# Substitutions on a two-helix minibinder for Immunity protein 50

Target, Immunity protein 50 from Bacillota: MWHESLDKNVFISNLYNEIPELKNVRIAQIKIVDEGDRVTLVFDMPYFADKPPKKWIDAGYNTTIVYLDFFDIREINLKTVNNRYKGNIQITKDTDSTFTIFVTGSVEAKIKAGIGMIQSIEGYCNQLE
Starting binder, 66 residues: GFTFTVEFINMKDDMDYWQRDRLLDLAREAREEKDPRRQKALIKALRAFAEFLEAKGLIRFEFVEN

Structure prediction before any mutation:
Amino acid sequence: MWHESLDKNVFISNLYNEIPELKNVRIAQIKIVDEGDRVTLVFDMPYFADKPPKKWIDAGYNTTIVYLDFFDIREINLKTVNNRYKGNIQITKDTDSTFTIFVTGSVEAKIKAGIGMIQSIEGYCNQLE
Amino acid sequence: GFTFTVEFINMKDDMDYWQRDRLLDLAREAREEKDPRRQKALIKALRAFAEFLEAKGLIRFEFVEN
């Protein structure tokens, strides 16, 4: 599962009964910063948290969004022909302990990185729901 | 090496404490890493995460690299 090498404190497991595969999800950002040595990948979960924090319920949020950070970048390949990205995200940790991220769909990407982490998981209101 | 000190502010719910725990764990990982290349990357990750939490108003921190 995509989260297993990233969720060291089992945080996303506290929000979901069963953590879903990332199929055809909205990809809000692919940010390349720090002269290419940091990539932030931001995407919506396929559905809202099963066990949302009370403040998300009180705020009326309906969408869970995940911010992933990758450092020590070894490879970036990015191709798109349009905007408003949706895609499938696969994340694996290789035997040499590097992360490989594949995005397929209306945006295609390959990222290899030595360090990966979940920066944050937030709620928000998607007006198109 | 580096010096990282942090003050936690307005910790209220489980997510705040989860983020506190992750930050402290990341700091420990960066301190304990023996490979200079990986340590440099972990230090970048630690600074980035601390800056994010500071922007959310959850911490104040000081970071000094040697």

Immunity proteins generally protect bacteria from toxins. All structures and outcomes here come from computation; nothing was measured in a laboratory.

The binder lays two helices across the target. In the starting model, helix 1 brings M15 and W18 to the target's F11, with P53 and W56 close by, while L26 reaches M117. Helix 2 runs past the target's I115, F71, Q119 and S120. Charged pairs surround these contacts: binder D13 with target K55, E29 with K8, R37 with D72, K44 with D34 and D37, and K56 with E122. Each variant below is compared with the running best, which at first is the starting binder.

1. What happens when helix 1 takes L26W and helix 2 takes R37N? Predicted binding is unchanged, so the running best stays as it is. L26 touches the target's M117; W26 keeps that contact and adds K8 and I115. R37 pairs with the target's D72 but also sits near the like-charged R74, and N37 holds no steady contact. The larger aromatic surface may offset the lost charge pair, though the two effects are not separated.

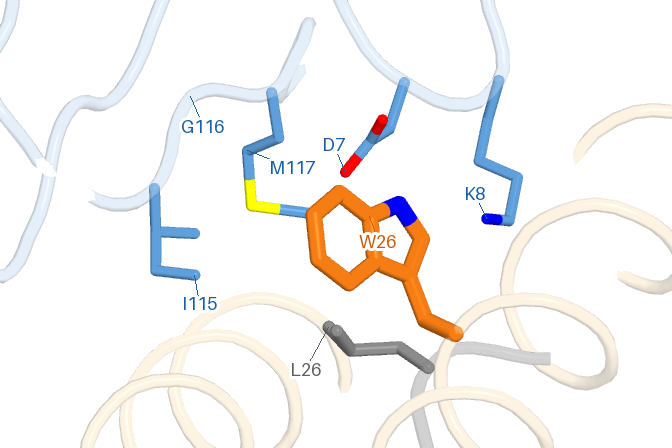
Close-up of L26W with the target's D7, K8, I115, G116 and M117; the old side chain is gray, the new one orange and the target blue. The close-ups each come from a single predicted structure, whose polar contacts are dashed; some don't hold up in repeat predictions, and the text doesn't count them.

2. Can T5R, in the binder's first strand, and E33A, in a loop, matter to the complex? The predicted effect is positive, and both substitutions carry forward into a new running best. Neither position has a steady target contact before or after. Elsewhere the model even loses a few contacts, including a hydrogen bond from R38 to the target's G114 backbone. The contacts therefore do not explain the gain.

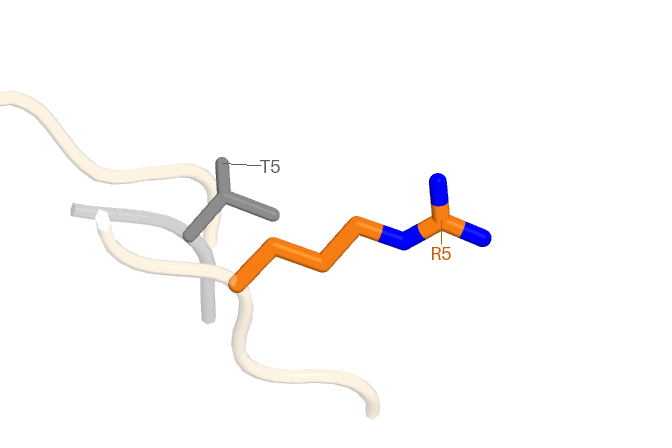
Close-up of T5R, with no target residue close enough to be drawn.

3. How does the complex respond to D13N in the loop before helix 1, together with A41I in helix 2? The pair is predicted to destabilize it strongly, and neither is kept. D13 forms a salt bridge with the target's K55, whereas N13 only grazes that lysine. Residue 41 touches the target's D72 and I115 in either form, so the bulkier isoleucine finds no new partner. Losing the charge pair without a replacement contact may contribute, but the pair was tried only together.

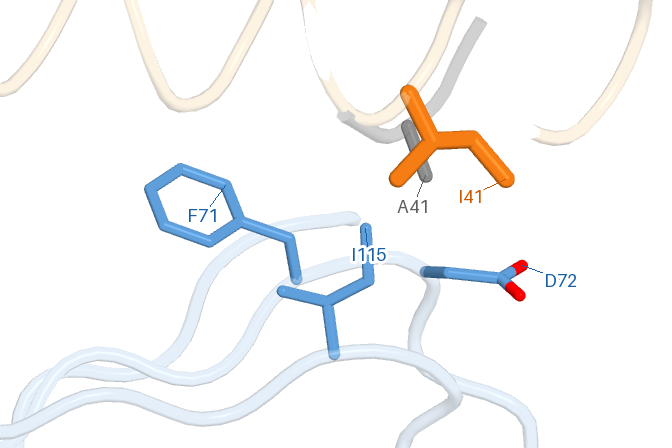
Close-up of A41I with the target's F71, D72 and I115.

4. What do Q19F in helix 1 and F49I in helix 2 do together? This variant underperforms the running best in silico and is set aside. Q19 lies lightly against the target's Q119 and S120, while F19 presses on S120. Residue 49 meets M117 and Q119 before and after. A nonpolar ring against a polar serine may be a poor match, but the contacts give no clear account of the loss.

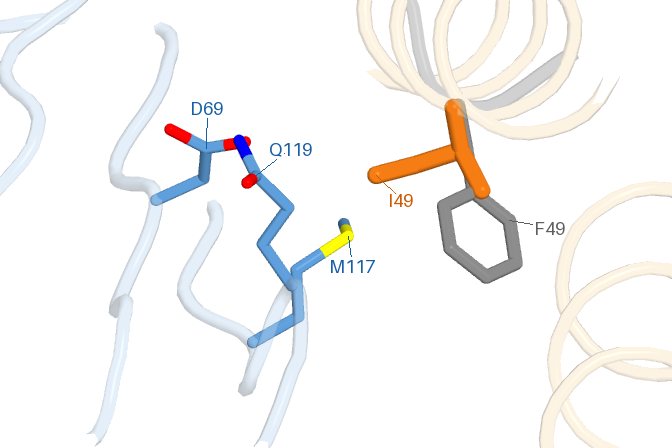
Close-up of F49I with the target's D69, M117 and Q119.

5. What if helix 1 carries M15V and E29W? A large predicted loss follows, and the running best stands. M15 touches the target's F11 and I121; the shorter V15 keeps only F11. E29 forms a salt bridge with K8, while W29 has no steady contact. A new salt bridge from binder R22 to target D7 does not rescue the variant. Both losses fit the result, and neither can be singled out.

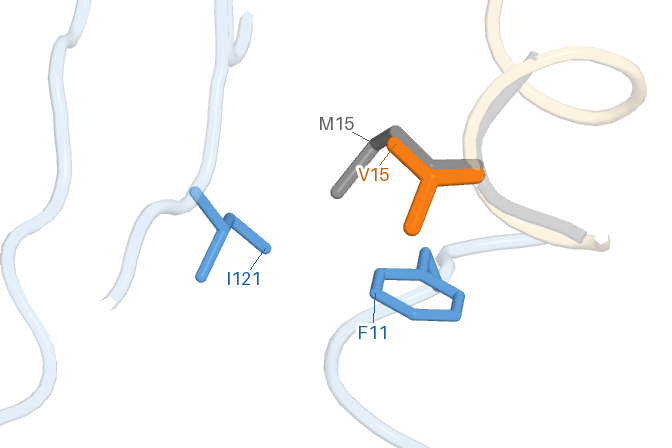
Close-up of M15V with the target's F11 and I121.

6. Does R22W, a large aromatic in the middle of helix 1, help? Predicted binding is reduced, so R22 remains. This arginine has only light contact with the target's N9 and M117, whereas W22 spreads over N9, F11, M117, I118 and Q119. The contacts do not explain the loss; they show only that more contact need not mean better predicted binding. One possibility is that a mostly nonpolar ring suits the polar N9 and Q119 poorly.

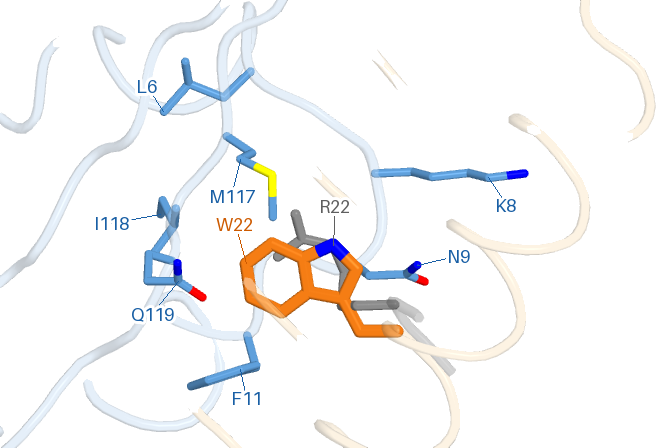
Close-up of R22W with the target's L6, K8, N9, F11, M117, I118 and Q119.

7. What does reversing a charge with R37D do at the start of the second helix's contacts? Predicted binding is unchanged, and R37 stays. The arginine lies against the target's D72 and R74, attracted to the first and repelled by the second. D37 has no steady contact with either. Those opposing charges may roughly cancel, which would also fit the neutral result when N37 was paired with L26W.

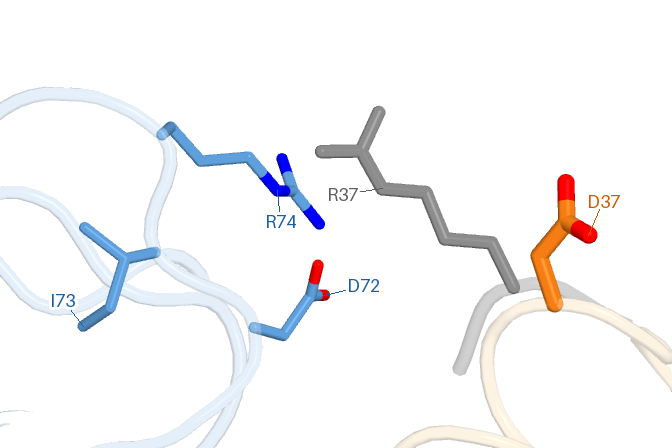
Close-up of R37D with the target's D72, I73 and R74.

8. And the same reversal one residue along, R38E? Here the substitution is predicted to destabilize the complex severely, and it is rejected. R38 sits lightly beside the target's G114 and I115; E38 just reaches I115. Because R38E is tested alone, the loss belongs to this position. The swap from positive to negative charge may be to blame, but such small contact changes do not account for so large an effect.

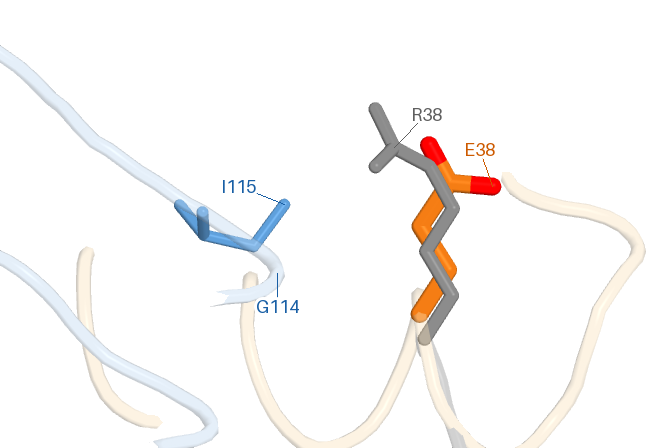
Close-up of R38E with the target's G114 and I115.

9. Can M15F make up for trimming a neighbor with L26A, both in helix 1? The predicted effect is negative, and neither is adopted. F15 gains a broad contact with the target's F11, L15, P53, K55 and W56, though it gives up I121. A26 loses L26's contact with M117. Alanine is probably too short to fill leucine's place, but the pairing leaves the share of each substitution open.

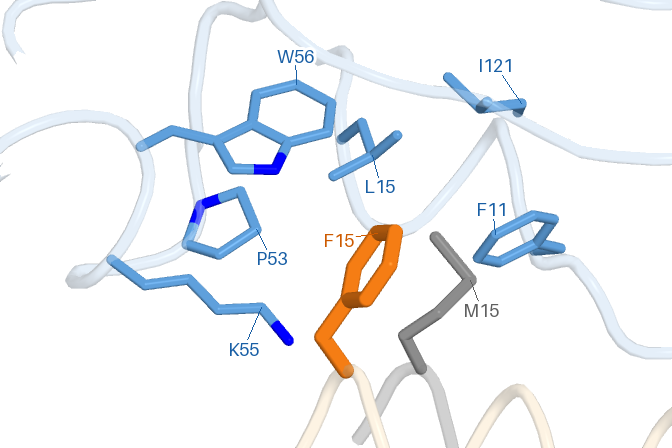
Close-up of M15F with the target's F11, L15, P53, K55, W56 and I121.

10. Is there any effect from D25E, which only lengthens an acidic side chain in helix 1? The variant outperforms the running best in silico, and E25 is carried forward with R5 and A33. Neither D25 nor E25 has a steady target contact. Elsewhere, binder D14 now touches the target's F11, while the salt bridge between binder E29 and target K8 disappears. These mixed changes do not explain the improvement.

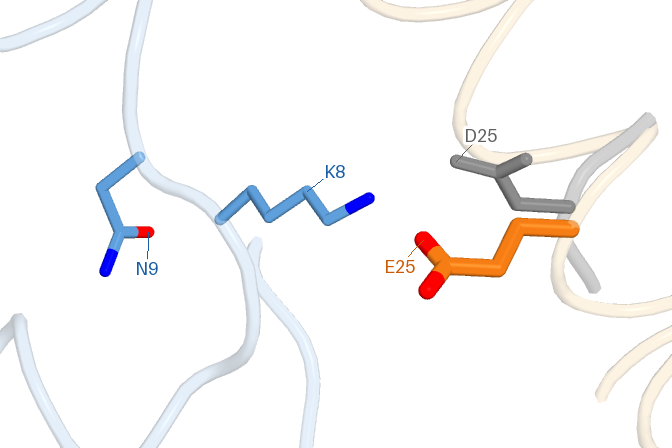
Close-up of D25E with the target's K8 and N9.

11. How does helix 2 fare with F49L? A predicted loss results, and F49 is retained. F49 rests firmly against the target's M117 and Q119, but L49 only brushes them. Binder K56 regains its salt bridge with E122, yet W18 loses I118 and L26 loses M117. With only one substitution made, the loss can be assigned to it; leucine's smaller size is a likely reason.

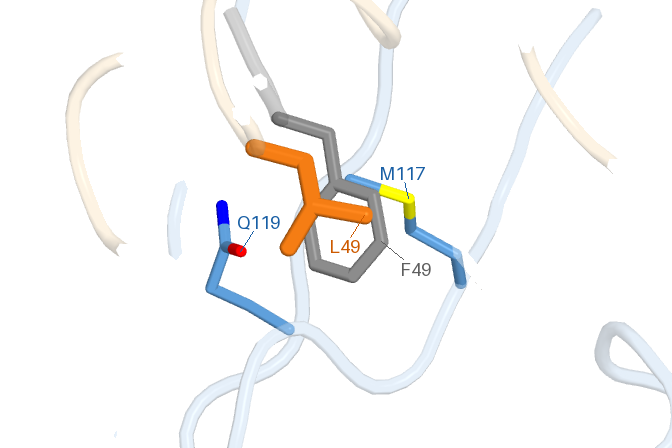
Close-up of F49L with the target's M117 and Q119.

12. What comes of L26I in helix 1 with L42N in helix 2? Predicted binding is greatly reduced, and both are dropped. I26 still meets the target's M117, as L26 does. L42 sits against I115, while N42 scarcely reaches it. A polar asparagine is an unlikely partner for a greasy isoleucine, which may explain part of the loss. Helix 1 also loses contacts, including Q19's hydrogen bond to the target's Q119 backbone.

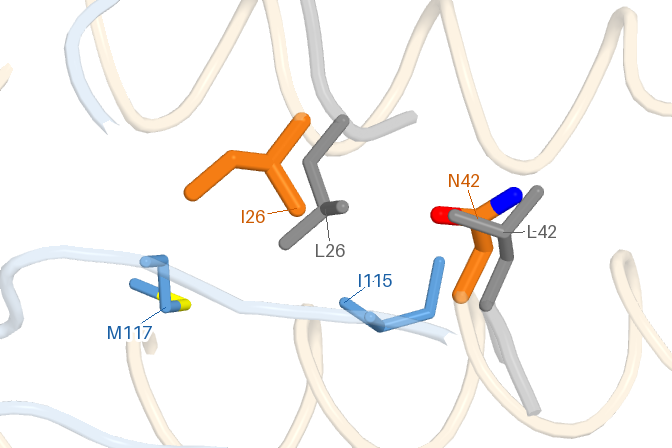
Close-up of L26I and L42N with the target's I115 and M117.

13. Does A45M, a longer side chain in helix 2, strengthen the center of the interface? The prediction shows no change, so A45 stays. Alanine touches the target's F71; M45 keeps it and adds I115, G116 and M117. Meanwhile, M15 loses I121 and W18 loses I118. Gains in one place may be balanced by losses in another.

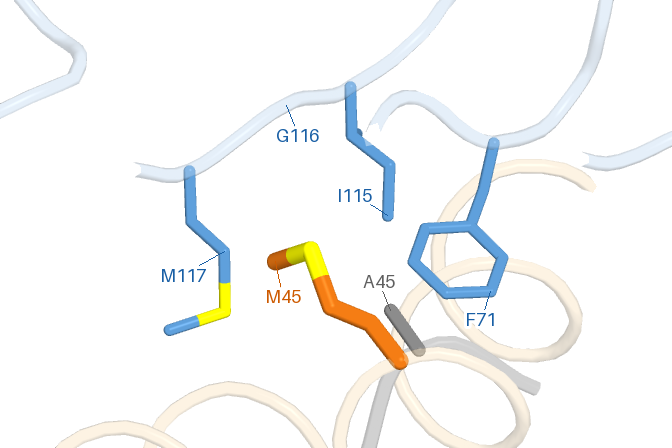
Close-up of A45M with the target's F71, I115, G116 and M117.

14. What if loop residue 33 changes again, with A33T, while helix 2 takes F49K? The two together are predicted to stabilize the complex, and both join R5 and E25 in a new running best. T33, like A33, has no steady target contact. K49 keeps F49's contacts with the target's M117 and Q119 and adds hydrogen bonds to both the side chain and backbone of Q119. Phenylalanine's side chain cannot form such bonds, so K49 is a plausible source of the gain, though not an isolated one.

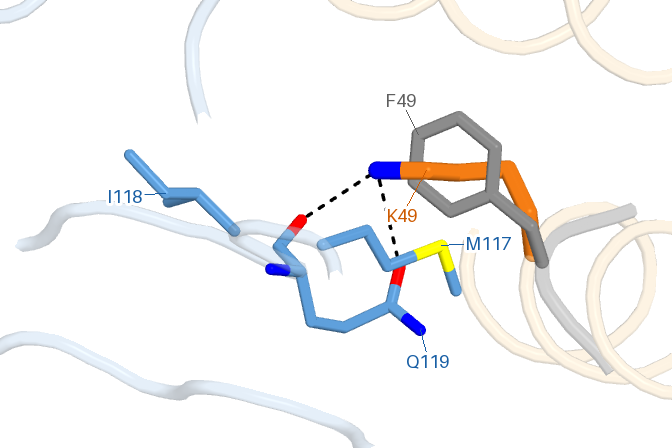
Close-up of F49K with the target's M117, I118 and Q119.

15. How much do two charged side chains matter when E29Q and R38A remove them? The predicted loss is large, and the running best holds. E29 forms a salt bridge with the target's K8, and R38 rests against I115. The variant's own structure is not predicted reliably, so its new contacts cannot be read. Loss of charge at both sites may matter, and R38E alone was also strongly unfavorable, but this pair does not divide the blame.

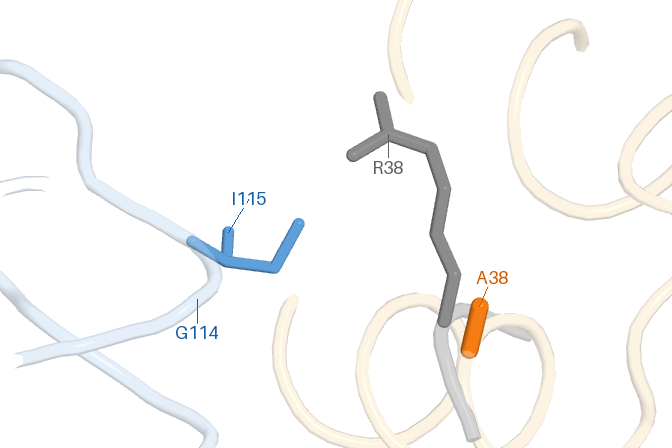
Close-up of R38A, laid onto the earlier design's pose, with the target's G114 and I115.

16. Can an aromatic stand in for an acid at the loop, with D13W? Predicted binding is unchanged, so D13 is kept. D13 forms a salt bridge with the target's K55, while W13 lies against the same lysine. That aromatic contact may compensate for the lost charge pair. Binder A41 also gains I115, while E29 loses its salt bridge with K8.

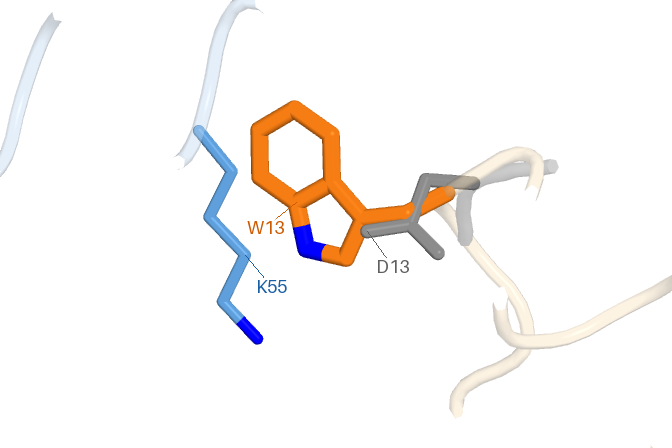
Close-up of D13W with the target's K55.

The overall best is the running best formed by A33T and F49K. It differs from the start by T5R, D25E, E33T and F49K, and its predicted improvement over the start is large: GFTFRVEFINMKDDMDYWQRDRLLELAREARETKDPRRQKALIKALRAKAEFLEAKGLIRFEFVEN

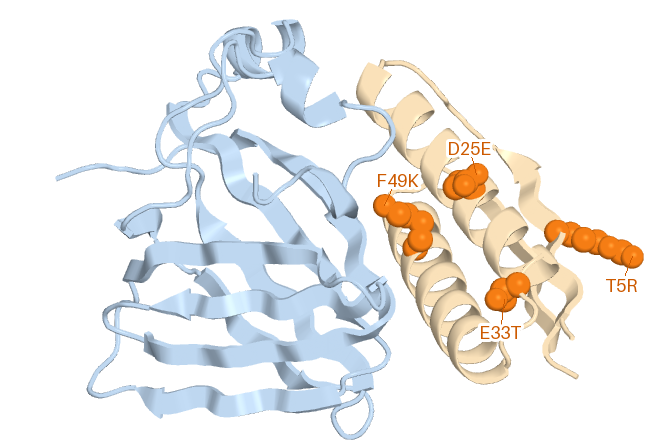
The whole final complex, with the target pale blue, the binder pale orange and the side chains that differ from the start shown as orange spheres.

What does this target want from a binder? For the nonpolar patch around the target's F11, I118 and I121, the predictions favor M15 and W18 on helix 1. W18 was never varied, and replacements for M15 failed only in company. Leucine suits position 26 beside M117; tryptophan was tolerated there in a neutral pair. On helix 2, L42 facing I115 and small A45 near F71 serve well, while a larger residue at 45 brings no predicted gain.

Position 49 needs reach, and the best design uses lysine, which can also bond with Q119. Leucine there is unfavorable by itself. Position 38 favors arginine: glutamate alone is strongly unfavorable, and alanine appeared in a similarly poor pair. Position 37 is forgiving. At 13, either an acid or an aromatic can engage K55.

K44, facing D34 and D37, and K56, facing E122, match the target's acids but were not tested. E29 matches K8, though that salt bridge comes and goes even among good predictions. Gains also accompanied changes at 5, 25 and 33, away from the target, for reasons the contacts do not reveal.

The predictions advise against reversing the charge at 38, shrinking residue 49 to leucine, or adding bulk at 22 merely to collect contacts. More cautiously, because the evidence comes from pairs, they also disfavor a polar residue at 42 and asparagine at 13.